Mutating a nanobody against an aminoglycoside phosphotransferase

The target is an aminoglycoside phosphotransferase from Pseudonocardiaceae: MTDKDTLMWEARAQPGKLDQLLAWIDSTALPHLRKQPQFRSADVFRSAEDRAVVVIRFTGQLAPLPQPPAELLRREVHQWPFRYLGSA

The starting nanobody, numbered sequentially along the chain, is: QVQLVESGGGLVQAGGSLRLSCTASGRDASDYGMAWFRQAPGKERDRVSAIGAYLSLTWYHDSVKGRFTISRDNAKNTVYLQMNSLKPEDTAVYYCAAINYLSGGSPDDIVYWGQGTQVTVSS

This is the structural model for those sequences.
């Protein structure tokens, strides 16, 4: 994990709950992340089929996101650590 | 400490419109997600709409979707609820609320409440 500085976090909402999940991300997850000393940035995405993705960059060790309310999710959150290579 | 002051309530006929305002004051007031709740007599306080802290992502209860619009102006530390096509069942005391995320952020982390403003919709 010391070689990874980026977390890709992905969740699938219950049908009709994606807006509520996104509002939770913006009201709870993002404030939590922004208080971590190693937090660099977060990008938030939505797709069809009730999916939300957050890509979080850190200056050091990865920090976990809080768990969403279970009733908003169709299944457990998936996440993977990555190494940031740059942007174009 | 954050203090929340609602305004804009009143009496309106069915089909009419009102805009509620909630002005926040205090340190870091713009870092909160914000929500509107309402409570009709004899009923529990229900969430109506919410807006996120940083991306202004919004959520609406199904009973108000398409009729109500939540927005925020961080320069004024104010959250608005534009209520259109009002119905008698929208009659309630409306409360502004802020989420305290210092404890890690659960749905039960509503920490600051406004005093409430009455909205009455007559038929």
């Amino acid at each position: 994990m010391t070689d990874k500085d980026t977390l890709m976090w992905e969740a699938r909402a219950q049908p009709g709950k994606l807006d509520q999940l996104l509002a939770w991300i913006d009201s709870t997850a993002l404030p939590h992340l922004r208080k971590q000393p190693q937090f660099r940035s977060a990008d938030v995405f939505r797709s069809a089929e009730d999916r939300a993705v957050v890509v979080i960059r850190f200056t050091g060790q990865l920090a976990p996101l809080p768990q969403p309310p279970a009733e908003l999710l169709r299944r457990e959150v998936h996440q993977w650590p990555f190494r940031y290579l740059g942007s174009a | 400490q954050v203090q929340l002051v609602e305004s804009g309530g009143g009496l309106v006929q069915a089909g009419g419109s009102l805009r509620l305002s909630c002005t926040a004051s205090g340190r870091d007031a713009s870092d909160y997600g914000m929500a509107w709740f309402r409570q009709a007599p004899g009923k529990e306080r229900d969430r109506v709409s919410a807006i996120g802290a940083y991306l202004s992502l919004t959520w609406y209860h199904d009973s108000v979707k398409g009729r109500f619009t939540i927005s925020r102006d961080n320069a004024k530390n104010t959250v608005y609820l534009q209520m259109n096509s009002l119905k008698p069942e929208d009659t309630a005391v409306y409360y502004c609320a802020a989420i305290n995320y210092l404890s890690g952020g659960s749905p039960d982390d509503i920490v600051y409440w406004g005093q409430g403003t009455q909205v009455t919709v007559s038929s």

All structures and binding effects below are computer predictions, not measurements.

1. D109N. The nanobody's D109, in CDR3, has no stable contact with the target. The variant is predicted to bind much worse, and the model cannot place it reliably. Contacts don't explain this, though the acid may help hold CDR3 in shape. The starting design remains the template.

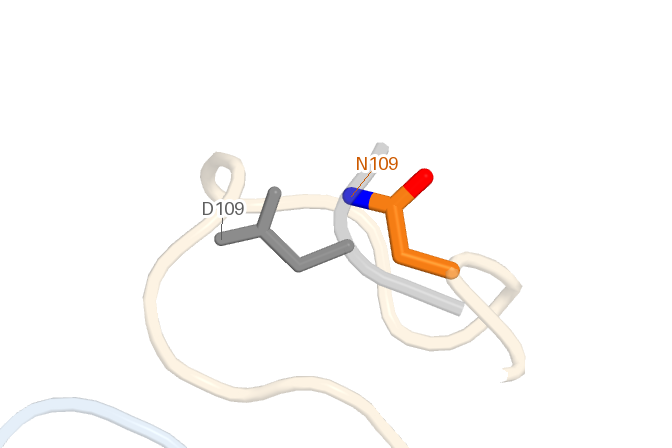
D109N is shown with no target residue near enough to draw; in the close-ups, old side chains are gray, new ones orange and target residues blue. The close-ups each come from a single predicted structure, whose polar contacts are dashed; only those that persist from model to model count as bonds in the text.

2. G52D. G52, in CDR2, just grazes the target's helical residues D26 and S27. Predicted affinity decreases sharply, and no dependable binding mode emerges. Aspartate probably crowds the helix, and it would also bring a negative charge close to D26.

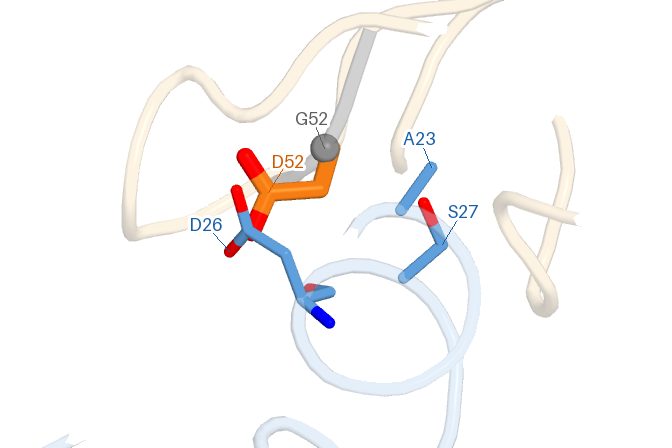
G52D, overlaid on the template's pose, is shown with target A23, D26 and S27.

3. G52H. The same glycine beside target D26 and S27 now becomes histidine. By the model, this variant is far less likely to bind, and its position is uncertain. Histidine lacks aspartate's negative charge, so lack of room is the simpler explanation for both results.

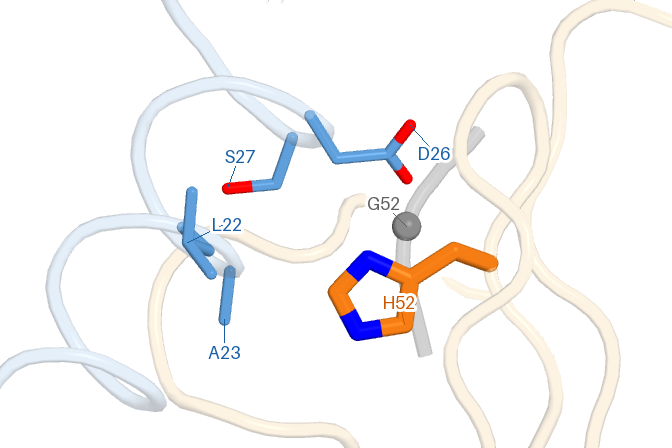
G52H is shown with target L22, A23, D26 and S27.

4. G52E. Here glutamate replaces the glycine that skims target D26 and S27. The mutation is predicted to impair binding severely, again leaving no trustworthy pose. A longer, more flexible side chain apparently finds no way out of the tight space. The template keeps G52.

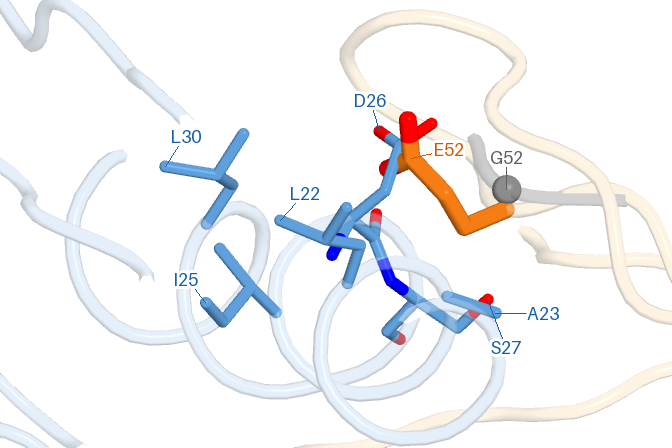
G52E, overlaid on the template's pose, is shown with target L22, A23, I25, D26, S27 and L30.

5. I99L. I99, in CDR3, lightly contacts target S27 and T28. Predicted affinity increases substantially. L99 itself only brushes S27, but the nanobody's D28 and D31 gain salt bridges to target K35. Moving the side chain's branch point away from the backbone may let the neighboring loops settle so that those acids reach the lysine. I99L joins the template.

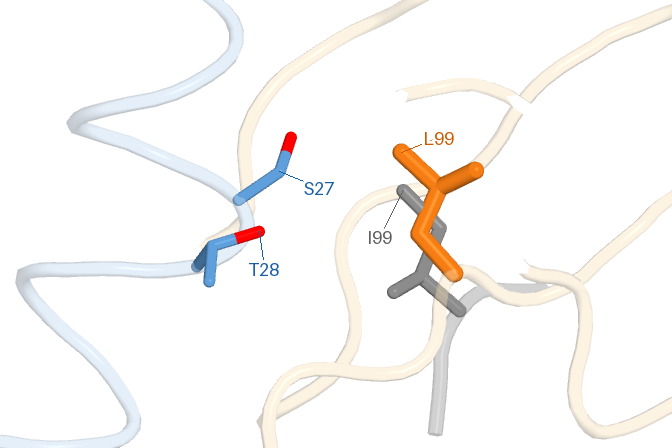
I99L is shown with target S27 and T28.

6. L55Y. L55, in CDR2, rests against target D26, L30 and the strand residue V44, while its backbone hydrogen-bonds to D26. The modelled interface deteriorates. Tyrosine keeps all of this and adds a hydrogen bond to the backbone of target A42, so the contacts don't account for the loss. Leucine may simply fit this largely hydrophobic patch better, and it stays.

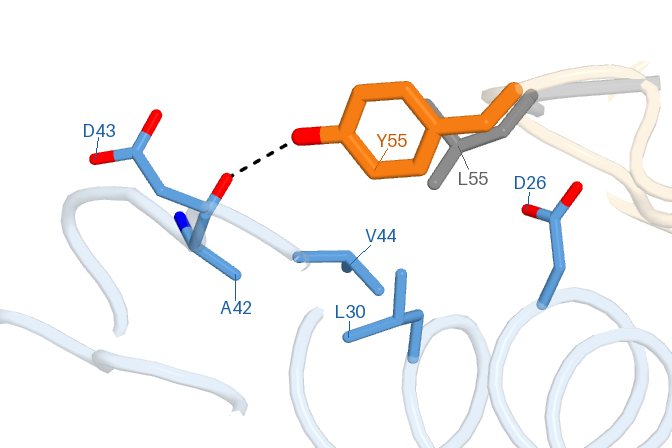
L55Y is shown with target D26, L30, A42, D43 and V44.

7. G33A. G33, in CDR1, makes marginal contact with target S27. The variant is predicted to bind far worse and cannot be positioned with confidence. Even a methyl group may be too much here, or the loop may need a backbone shape that glycine allows. G33 is retained.

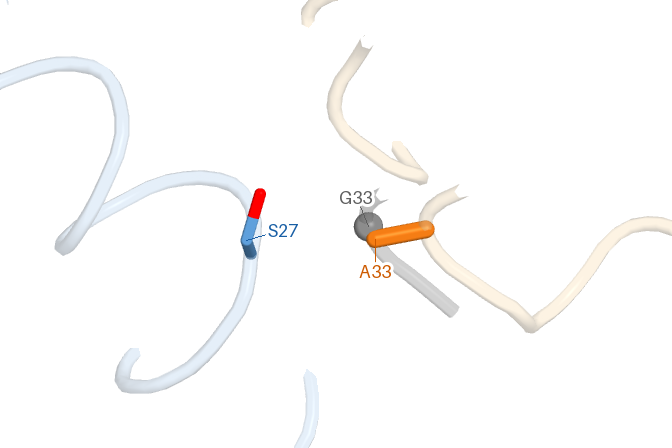
G33A is shown with target S27.

8. Y54W. In CDR2, Y54 lies against target L30, P31 and R34 and hydrogen-bonds to D26 through its backbone. Predicted affinity decreases steeply. Tryptophan has the same partners, which leaves the cause unclear. Its larger ring system may sit less comfortably along the helix. The template keeps tyrosine.

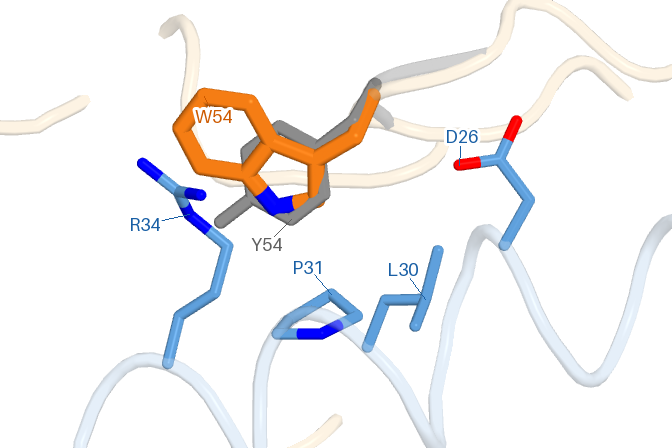
Y54W is shown with target D26, L30, P31 and R34.

9. S56V. The backbone of S56, also in CDR2, hydrogen-bonds to target D26. This mutation is predicted to impair binding heavily. V56 preserves that bond, but the nanobody's A53 loses its backbone bond to the D26 side chain. A branched residue plausibly distorts the turn that cradles this aspartate, so S56 stays.

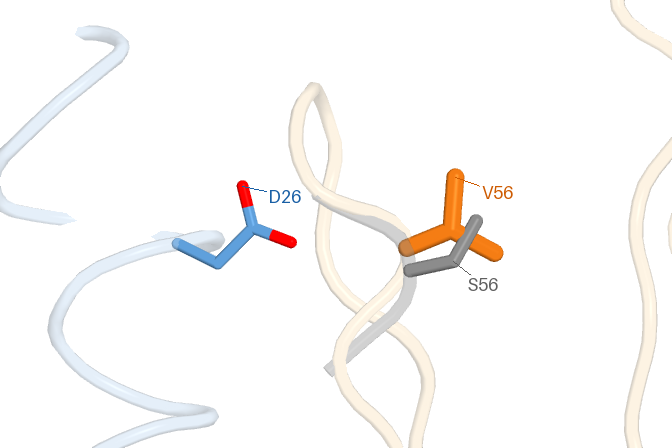
S56V is shown with target D26.

10. G104P. G104, in CDR3, has only glancing contact with target T28, P66 and Q67. The modelled interface improves. Proline nestles against target H32 and the loop residue P66, and the backbone of nanobody Y101 gains a hydrogen bond to H32. The ring likely supplies nonpolar surface while stiffening CDR3 in a useful shape. The template now carries I99L+G104P.

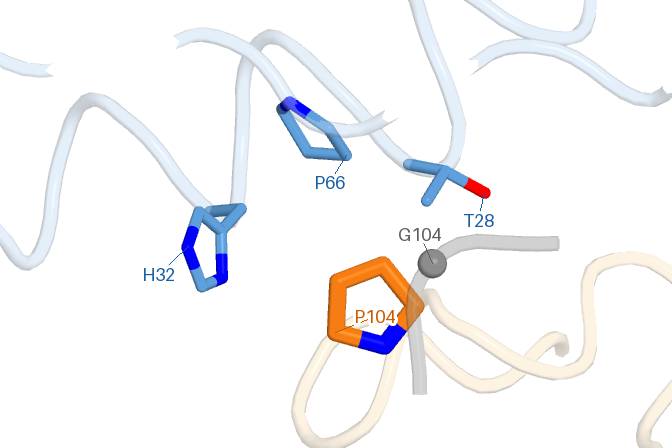
G104P is shown with target T28, H32 and P66.

11. P107L. Further along CDR3, P107 leans on P69 in a target loop. Predicted affinity is essentially unchanged. Leucine keeps P69 and also reaches target E71 and L72, but any benefit may be offset by losing proline's rigidity. The template retains P107.

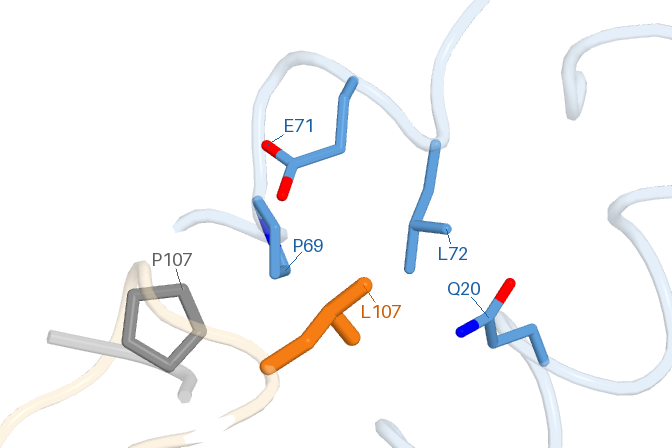
P107L is shown with target Q20, P69, E71 and L72, with the template overlaid on the variant's pose.

12. Y101I. Y101, in CDR3, spreads across target T28, P31 and K35, with its backbone bonded to H32. The model rates the variant much less likely to bind. Isoleucine holds on to P31 alone. The salt bridge from nanobody D31 to target K35 also disappears, as does the contact between nanobody P104 and target H32. The broad aromatic ring seems to organize this whole region, and it is kept.

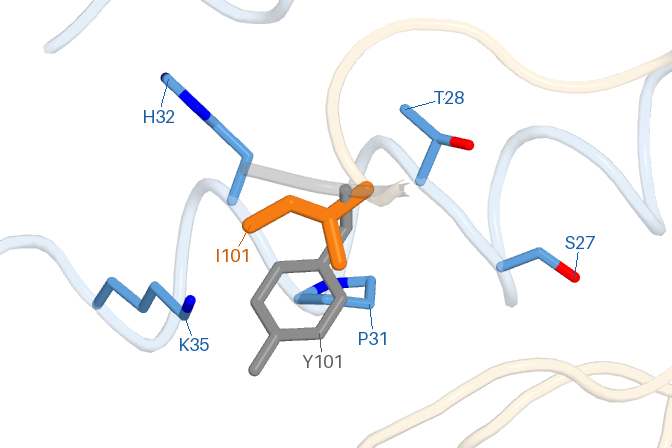
Y101I is shown with target S27, T28, P31, H32 and K35.

13. N100S. The neighboring CDR3 residue, N100, sits at the edge of contact with target T28. Predicted affinity decreases. Serine grazes target S27 and T28, but nanobody P104 no longer rests on target H32. Asparagine therefore probably supports the loop's shape more than it binds directly. N100 stays.

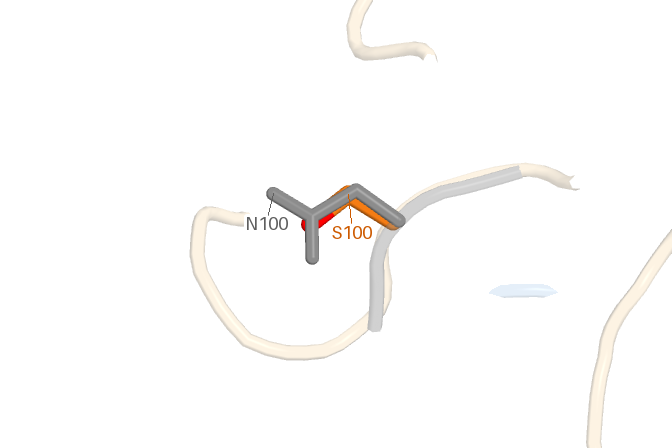
N100S is shown with no target residue within drawing range.

14. S56G. Glycine replaces the CDR2 serine whose backbone bonds to target D26. The variant is predicted to bind about as well as the template, and the bond persists. Together with S56V, this suggests that the hydroxyl is dispensable and that the turn needs a small, unbranched residue. The template is unchanged.

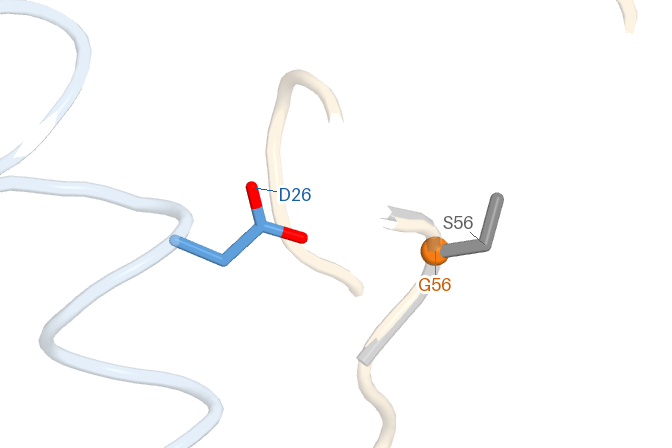
S56G is shown with target D26.

15. G52Y. In the current template, G52 skims target A23, D26 and S27. With tyrosine there, the modelled interface deteriorates drastically and has no reliable arrangement. Acidic and aromatic replacements give the same result, which points to a space too tight for any of them. Glycine remains.

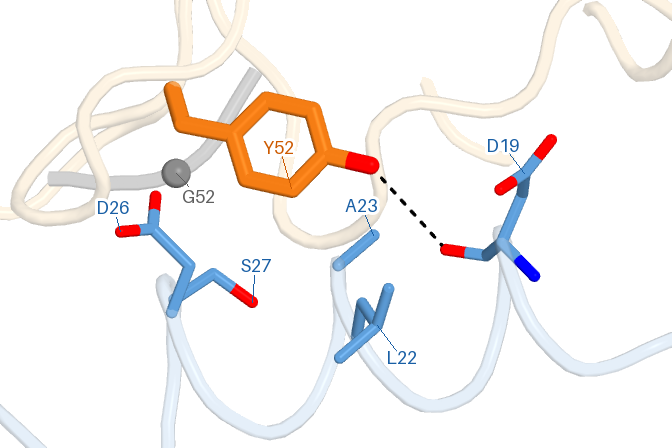
G52Y is shown with target D19, L22, A23, D26 and S27.

16. A53H. The backbone of A53, in CDR2, hydrogen-bonds to both the backbone and side chain of target D26. The variant is predicted to bind far worse, and the model cannot settle on a pose. Histidine's bulk probably stops the loop from approaching closely enough to make those bonds. A53 is kept.

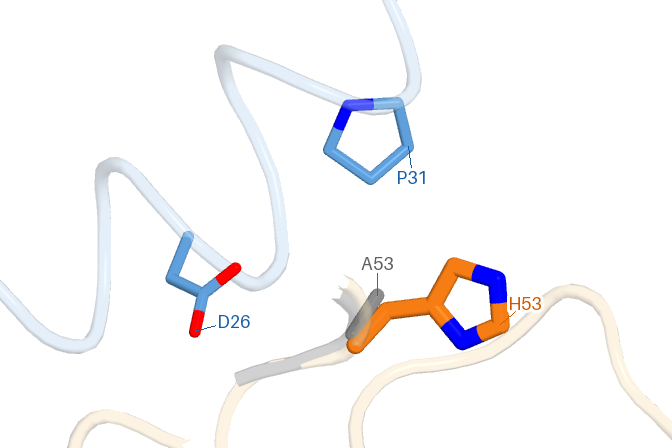
A53H is shown with target D26 and P31.

The best design overall is I99L+G104P, predicted to bind much better than the starting nanobody, with a confidently modelled interface: QVQLVESGGGLVQAGGSLRLSCTASGRDASDYGMAWFRQAPGKERDRVSAIGAYLSLTWYHDSVKGRFTISRDNAKNTVYLQMNSLKPEDTAVYYCAALNYLSPGSPDDIVYWGQGTQVTVSS

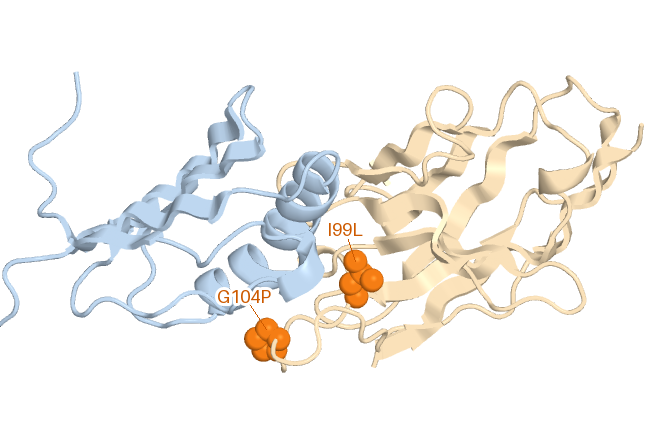
The final complex is shown with the target in pale blue, the nanobody in pale orange and the mutated side chains as orange spheres.

What the predictions favor against this target is, first, a CDR2 turn wrapped closely around target D26, with backbone hydrogen bonds from nanobody residues 53 to 57. That calls for glycine at 52, alanine at 53 and serine or glycine at 56, with glycine nearby at 33. Around the turn, nanobody Y54 covers target L30, P31 and R34, and L55 meets L30 and V44; larger aromatics fare worse at both positions. Nanobody L57 and W59 contact target L22 and Q20, respectively, but were not varied.

Around target P31, H32 and K35, the model prefers tyrosine at nanobody position 101 and proline at 104, with nanobody D31 pairing with the lysine. Position 107 accepts proline or leucine. Residues with little direct contact also count, with leucine favored at 99, asparagine at 100 and aspartate at 109. Avoid crowding the D26 turn, giving up the ring of Y101, or assuming that extra contacts alone will raise predicted affinity.